# Designing a nanobody against a DUF4911 protein

The target is a DUF4911 domain-containing protein from Thermodesulfobacteriota. The site is a face where a strand runs beside a helix, offering exposed backbone, hydrophobic side chains and a rim of polar residues.

Target sequence: MTNLPSDQNRCCRALYLRIAPARIGLLKFLLEGYDNLAVLSTDEARSGCVRLLVPRSRYQELMRFLTAIAGKLHA

Starting nanobody, the binder: QVQLVESGGGLVQAGGSLRLSCAASESIDSFKSIGWFRQAPGPEREFVATIFRGGGLSYYRNSVKGRFTISRDNAKNTVYLQMNNMKPEDTAVYYCAAATGPGGVEEDNVRYWGQGTQVTVSS

Every structure and binding effect described here is computed, not measured. Residues are numbered sequentially along each chain, without an antibody numbering scheme. Each trial makes replacements in the template, meaning the best design so far.

1. The binder's L57, in CDR2, rests against target L17, I19, L66, A70 and L73. What is L57W likely to do to binding? Likely diminish it greatly. No reliable pose emerges, so there are no new contacts to inspect. Leucine sits between the target's strand and helix, where tryptophan's rigid double ring is probably too large. The starting design remains the template.

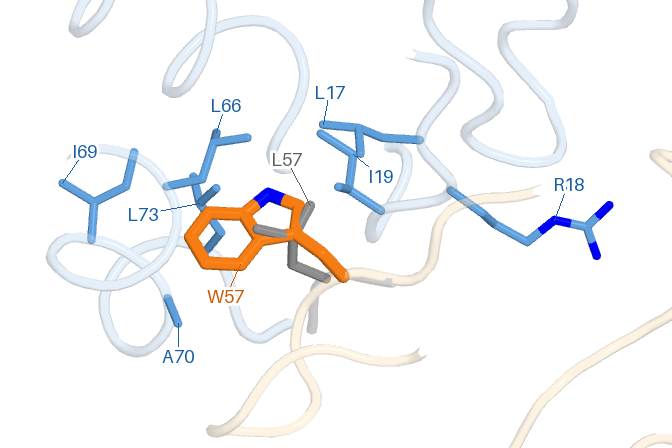
L57W near target L17, I19, L66, A70 and L73, with the old side chain gray, the new one orange and the target's residues blue. Throughout, dashed lines are the polar contacts of just the one model drawn; the description keeps to bonds found in a majority of the models.

2. The binder's Y59, in CDR2, lies against target L15, L17 and M63 and hydrogen-bonds to the target's own Y59. In CDR3, G103 only grazes target Q60, M63, R64 and T67. Does Y59I+G103Q disrupt association? No, the prediction is that it promotes it, and this becomes the template. I59 keeps L15 and L17 but gives up the hydrogen bond, while Q103 brushes M63 and T67. Elsewhere, binder F52 loses target L66, binder V105 meets target M63, and binder E106 forms a salt bridge with target R13. A compact hydrophobe may suit the leucines better, but either replacement could be responsible.

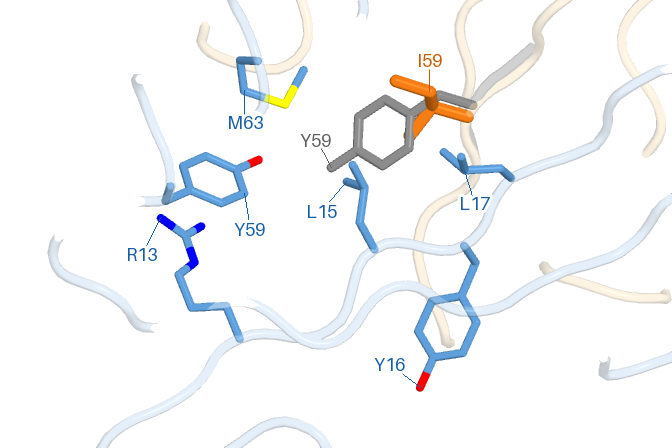
Y59I beside target L15, L17, Y59 and M63.

3. In this template, binder L57 touches target L17, L66, A70 and L73. Is predicted binding lower or higher after L57W here? Much lower. Again the model cannot place the binder with confidence, which suggests that the changes at 59 and 103 have made no room for tryptophan. The template stays.

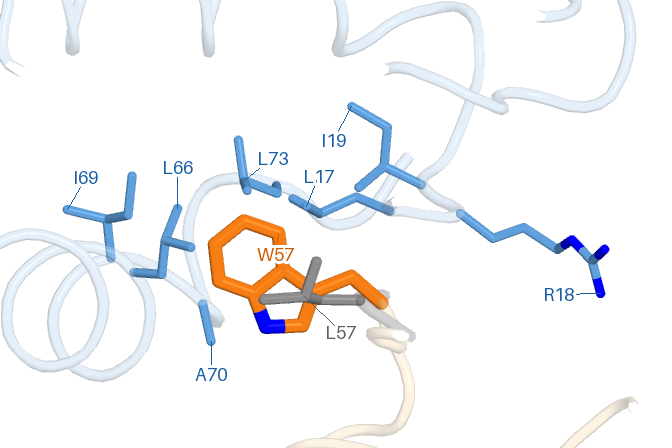
L57W among target L17, L66, A70 and L73.

4. The binder's K32, in CDR1, hardly reaches target T67. Its G56, in CDR2, skims target R18, I19, A20, L73 and H74, next to L57 in its hydrophobic niche. Should K32L+G56Y+L57I be considered a gain-of-binding variant? Yes, it gains predicted binding, and all three replacements carry forward. Y56 lies against target G71, L73 and H74, I57 keeps leucine's partners, and L32 remains marginal. Binder F52 trades target A70 for M63 and L66. A ring covering the end of the helix is a plausible source of the gain, though this trial does not isolate it.

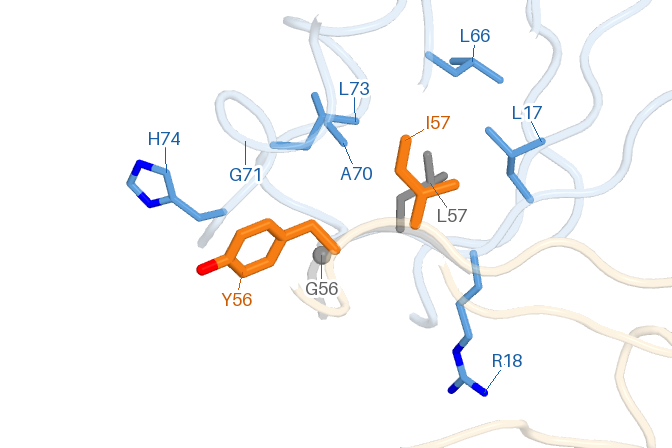
L57I and G56Y with target L17, L66, A70, G71, L73 and H74.

5. Binder S58 pairs backbone to backbone with target R18, and binder I59 now contacts target L15, L17 and M63. Where does S58M+I59Y land relative to the template? Far below it in predicted binding, with no dependable pose, so it is dropped. Enlarging neighboring side chains may disturb the pairing of CDR2 with the target's strand, but their effects cannot be separated here.

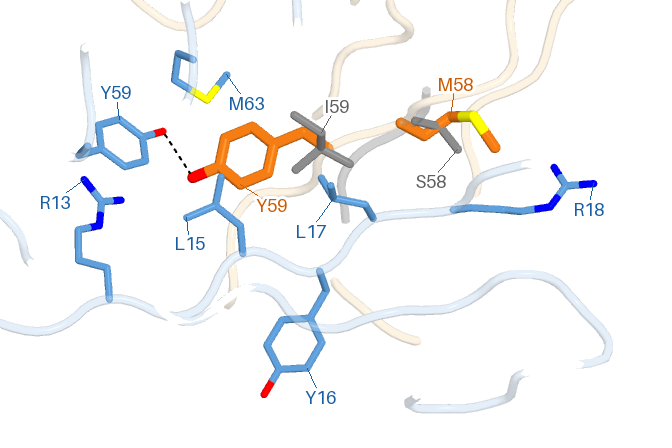
I59Y and S58M along target L15, Y16, L17 and R18.

6. What is I59Y alone likely to do to binding, given that the isoleucine nestles against target L15, L17 and M63? Likely weaken it severely. The complex has no convincing pose, and the template is kept. This replacement is therefore enough to account for the previous result. Tyrosine did fit in the starting design, so the remodelled interface may have less room for it.

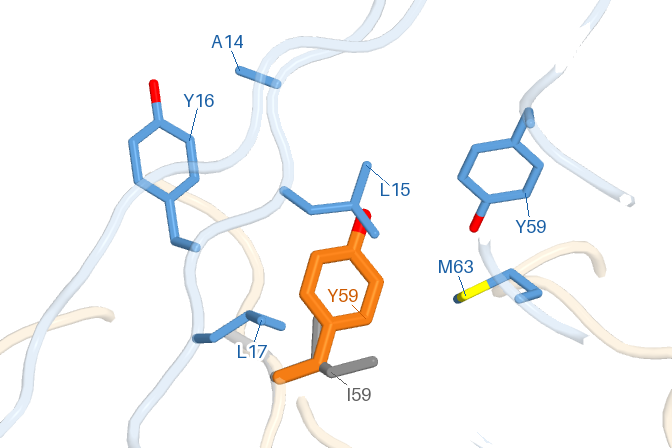
I59Y near target L15, L17, Y59 and M63.

7. Binder L32 just brushes target T67, I59 sits on target L15, L17 and M63, and E106 bridges to target R13. Does L32F+I59V+E106K disrupt association? Yes, it is predicted to do so badly, leaving no trustworthy pose and the template unchanged. Lysine would put a positive charge opposite an arginine, and valine would fill less of the hydrophobic patch. Either could contribute, as could the bulkier residue at 32.

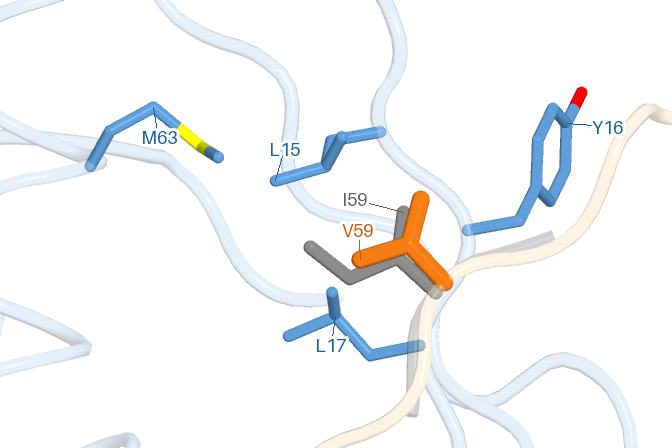
I59V beside target L15, Y16, L17 and M63.

8. The binder's N109, in CDR3, has no lasting contact with the target. Is predicted binding lower or higher after N109D? Higher, and the variant becomes the template. D109 makes no lasting contact either, so the interface does not explain the gain. An effect on loop shape or overall charge is possible.

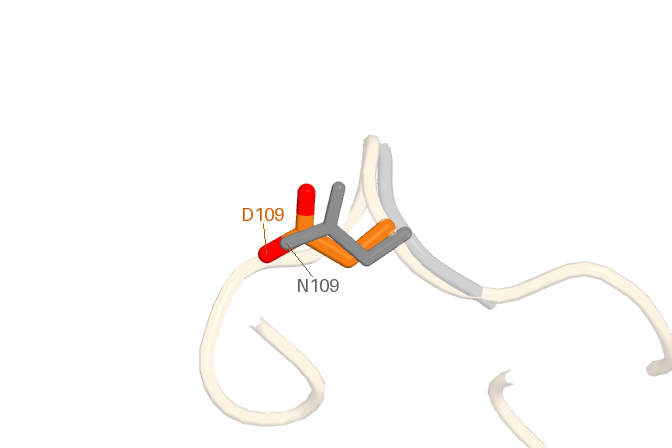
N109D, with no target residue close enough to be drawn.

9. Binder Q103 now leans on target Q60 and M63. Should Q103R be considered a gain-of-binding variant? No, it loses predicted binding, and glutamine stays. R103 touches the same residues, so the contacts offer no clear cause. A positive charge may be unwelcome on a stretch of helix that carries the target's R64.

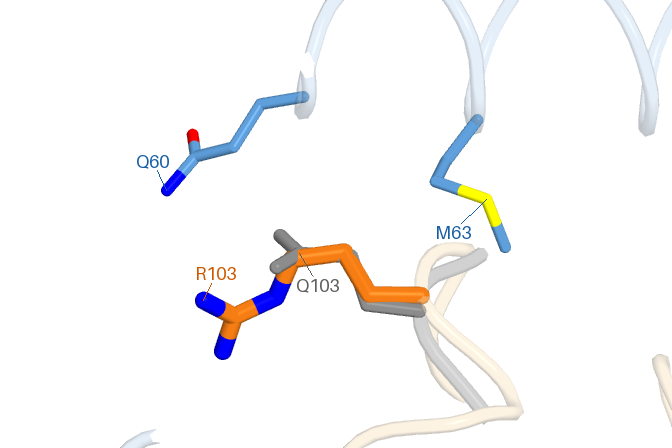
Q103R against target Q60 and M63.

10. Binder Y56 covers target G71, L73 and H74, while binder E106 holds its salt bridge to target R13. Where does Y56R+E106K land relative to the template? Far below it by prediction, without a credible pose, and it is set aside. Both replacements add positive charge against an arginine-bearing face. E106K has now appeared in two heavy losses, consistent with a useful salt bridge, but losing the ring at 56 could matter too.

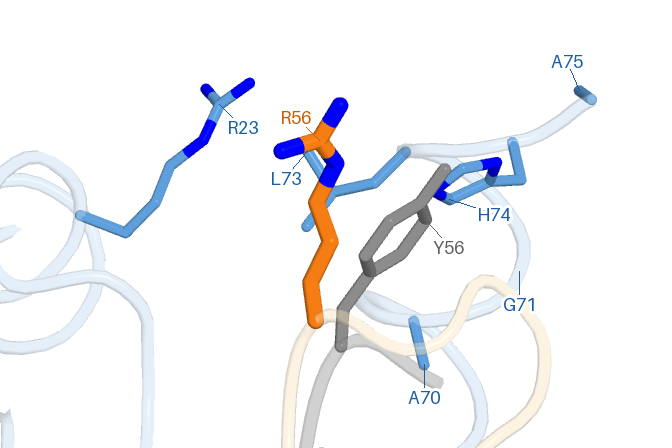
Y56R near target R23, G71, L73 and H74.

11. The binder's P102, in CDR3, rests on target R64. What is P102E likely to do to binding? Likely enhance it, making this the new template. E102 only grazes target Q60 and shows no salt bridge to R64, so direct contacts do not account for the gain. Removing proline may let the loop relax, or the negative charge may suit the basic surface nearby.

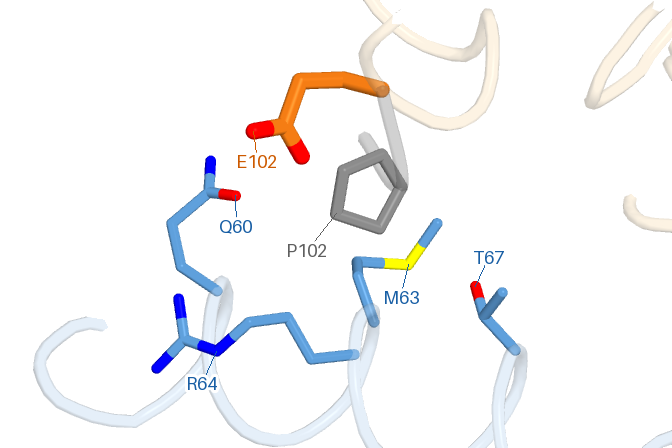
P102E near target Q60, M63, R64 and T67.

12. Binder Y56 lies over target G71, L73 and H74, and binder S58 meets target R18 through the backbone. Does Y56S+S58D disrupt association? Yes, strongly in the prediction, so the template stands. Yet the new contacts look attractive. S56 hydrogen-bonds to the backbone of target A70 and still touches L73 and H74. D58 keeps the backbone pairing, packs against R18 and forms a salt bridge with it. Binder I57, N62 and V105 also gain contacts, with target I19, Y16 and M63 respectively. Exposed polar bonds compete with water and may not repay the loss of an aromatic ring, although aspartate could also be unfavorable in the paired strand.

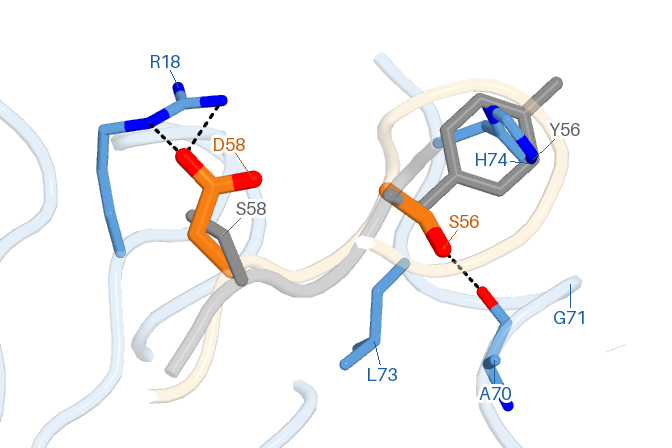
Y56S and S58D with target R18, A70, G71, L73 and H74.

13. Binder I57 contacts target L17, L66, A70 and L73, and binder I59 contacts target L17 and M63. Is predicted binding lower or higher after I57T+I59H? Far lower, with no well-defined pose, and both isoleucines stay. Threonine and histidine bring polar groups into the oily center of the site, where they would probably shed water without finding replacement partners.

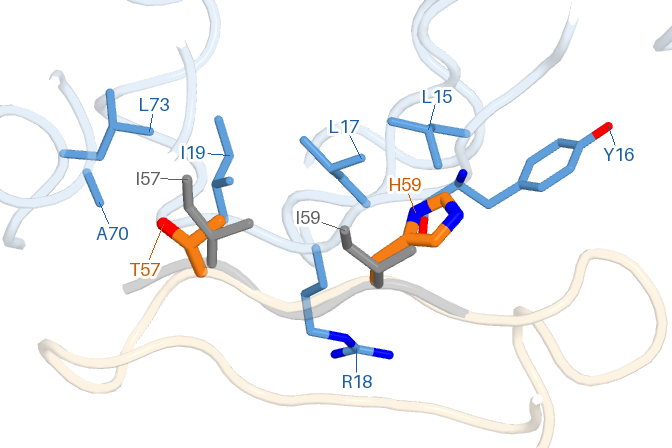
I57T and I59H laid onto the earlier design's pose, near target L15, L17, A70 and L73.

14. Should I59V, which shortens the binder side chain resting on target L17 and M63, be considered a gain-of-binding variant? No, it is predicted to lose binding, so the template holds. V59 touches target L15 and L17 but no longer M63, which binder F52 picks up. Isoleucine's extra carbon seems to help span the gap from strand to helix.

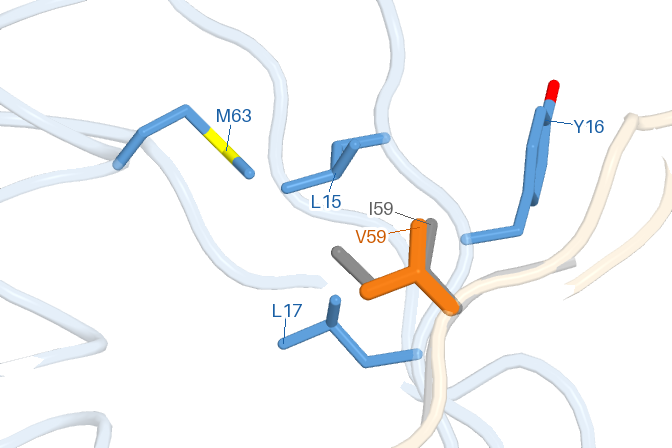
I59V with target L15, L17 and M63.

15. Binder F52, in CDR2, presses on target L66 and T67, S58 pairs with target R18, and I59 touches target L17 and M63. Where does F52Y+S58A+I59V land relative to the template? Far below it in predicted binding, with no reliable pose, and it is discarded. I59V alone costs less, so at least one other replacement probably adds harm. A new hydroxyl at 52 could crowd the helix, or serine's hydroxyl at 58 could be missed.

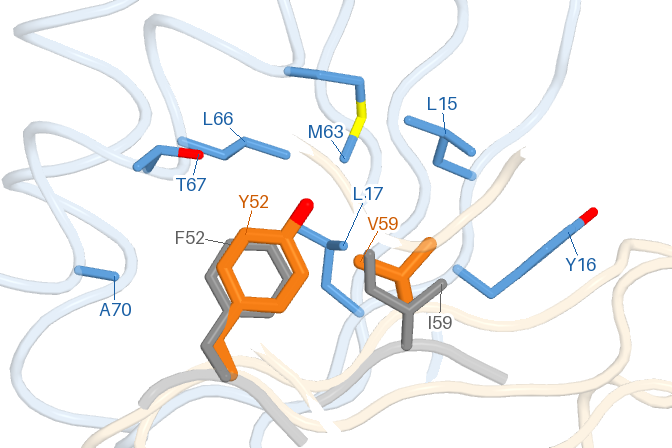
I59V and F52Y near target L17, M63, L66 and T67.

16. With binder I59 against target L17 and M63, what is I59Y likely to do to binding in this template? Likely diminish it sharply, so isoleucine is retained. This time a pose does emerge. Y59 touches target L17, M63 and L66, binder I57 reaches target I19, and binder Q103 hydrogen-bonds to the backbone of target M63. These added contacts do not explain the loss, though the ring may fit only at the cost of strain.

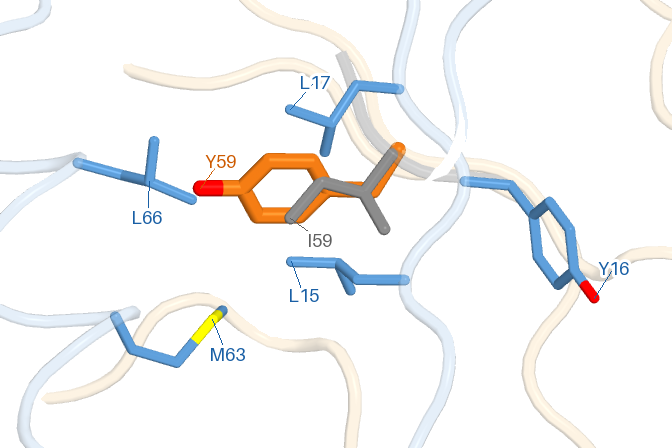
I59Y among target L15, L17, M63 and L66.

The best design is the template from trial 11, carrying K32L+G56Y+L57I+Y59I+P102E+G103Q+N109D. It is predicted to bind far better than the starting nanobody, with a confidently modelled interface.

Final sequence: QVQLVESGGGLVQAGGSLRLSCAASESIDSFLSIGWFRQAPGPEREFVATIFRGGYISIYRNSVKGRFTISRDNAKNTVYLQMNNMKPEDTAVYYCAAATGEQGVEEDDVRYWGQGTQVTVSS

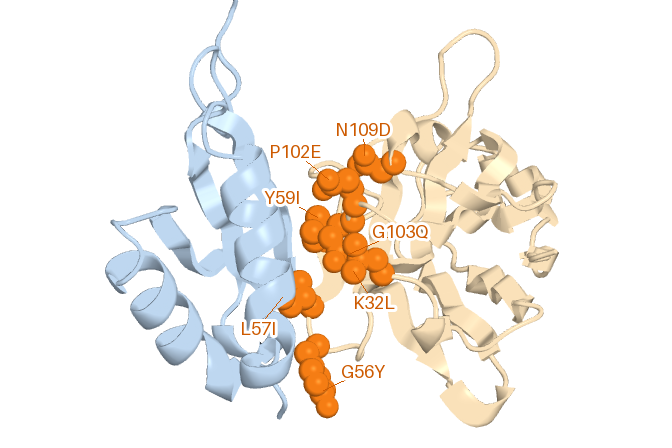
The final complex, with the target pale blue, the binder pale orange and the side chains that differ from the start as orange spheres.

For this target, the predictions favor a hydrophobic CDR2 laid along the strand and against the helix. Binder I57 contacts target L17, L66, A70 and L73, and I59 spans L17 and M63. Both positions suit medium-sized aliphatic side chains. Aromatic rings flank them, with binder F52 on target L66 and T67, and Y56 on G71, L73 and H74.

Polar contacts complete the modelled interface. Binder S58 and Y60 pair with the backbone of target R18 and Y16. In the framework, N62 and K65 both lean on target Y16, with N62 hydrogen-bonding to D7 and K65 bridging to D43. In CDR3, the predictions favor neutral Q103 on target M63 and T67, acidic E106 opposite R13, and acids at 102 and 109, whose benefit has no clear contact behind it.

They disfavor tryptophan at 57, tyrosine or valine in place of I59, and arginine at 103. Polar residues at 57 and 59, loss of the ring at 56 and lysine at 106 also look risky, although each is tested only alongside other replacements.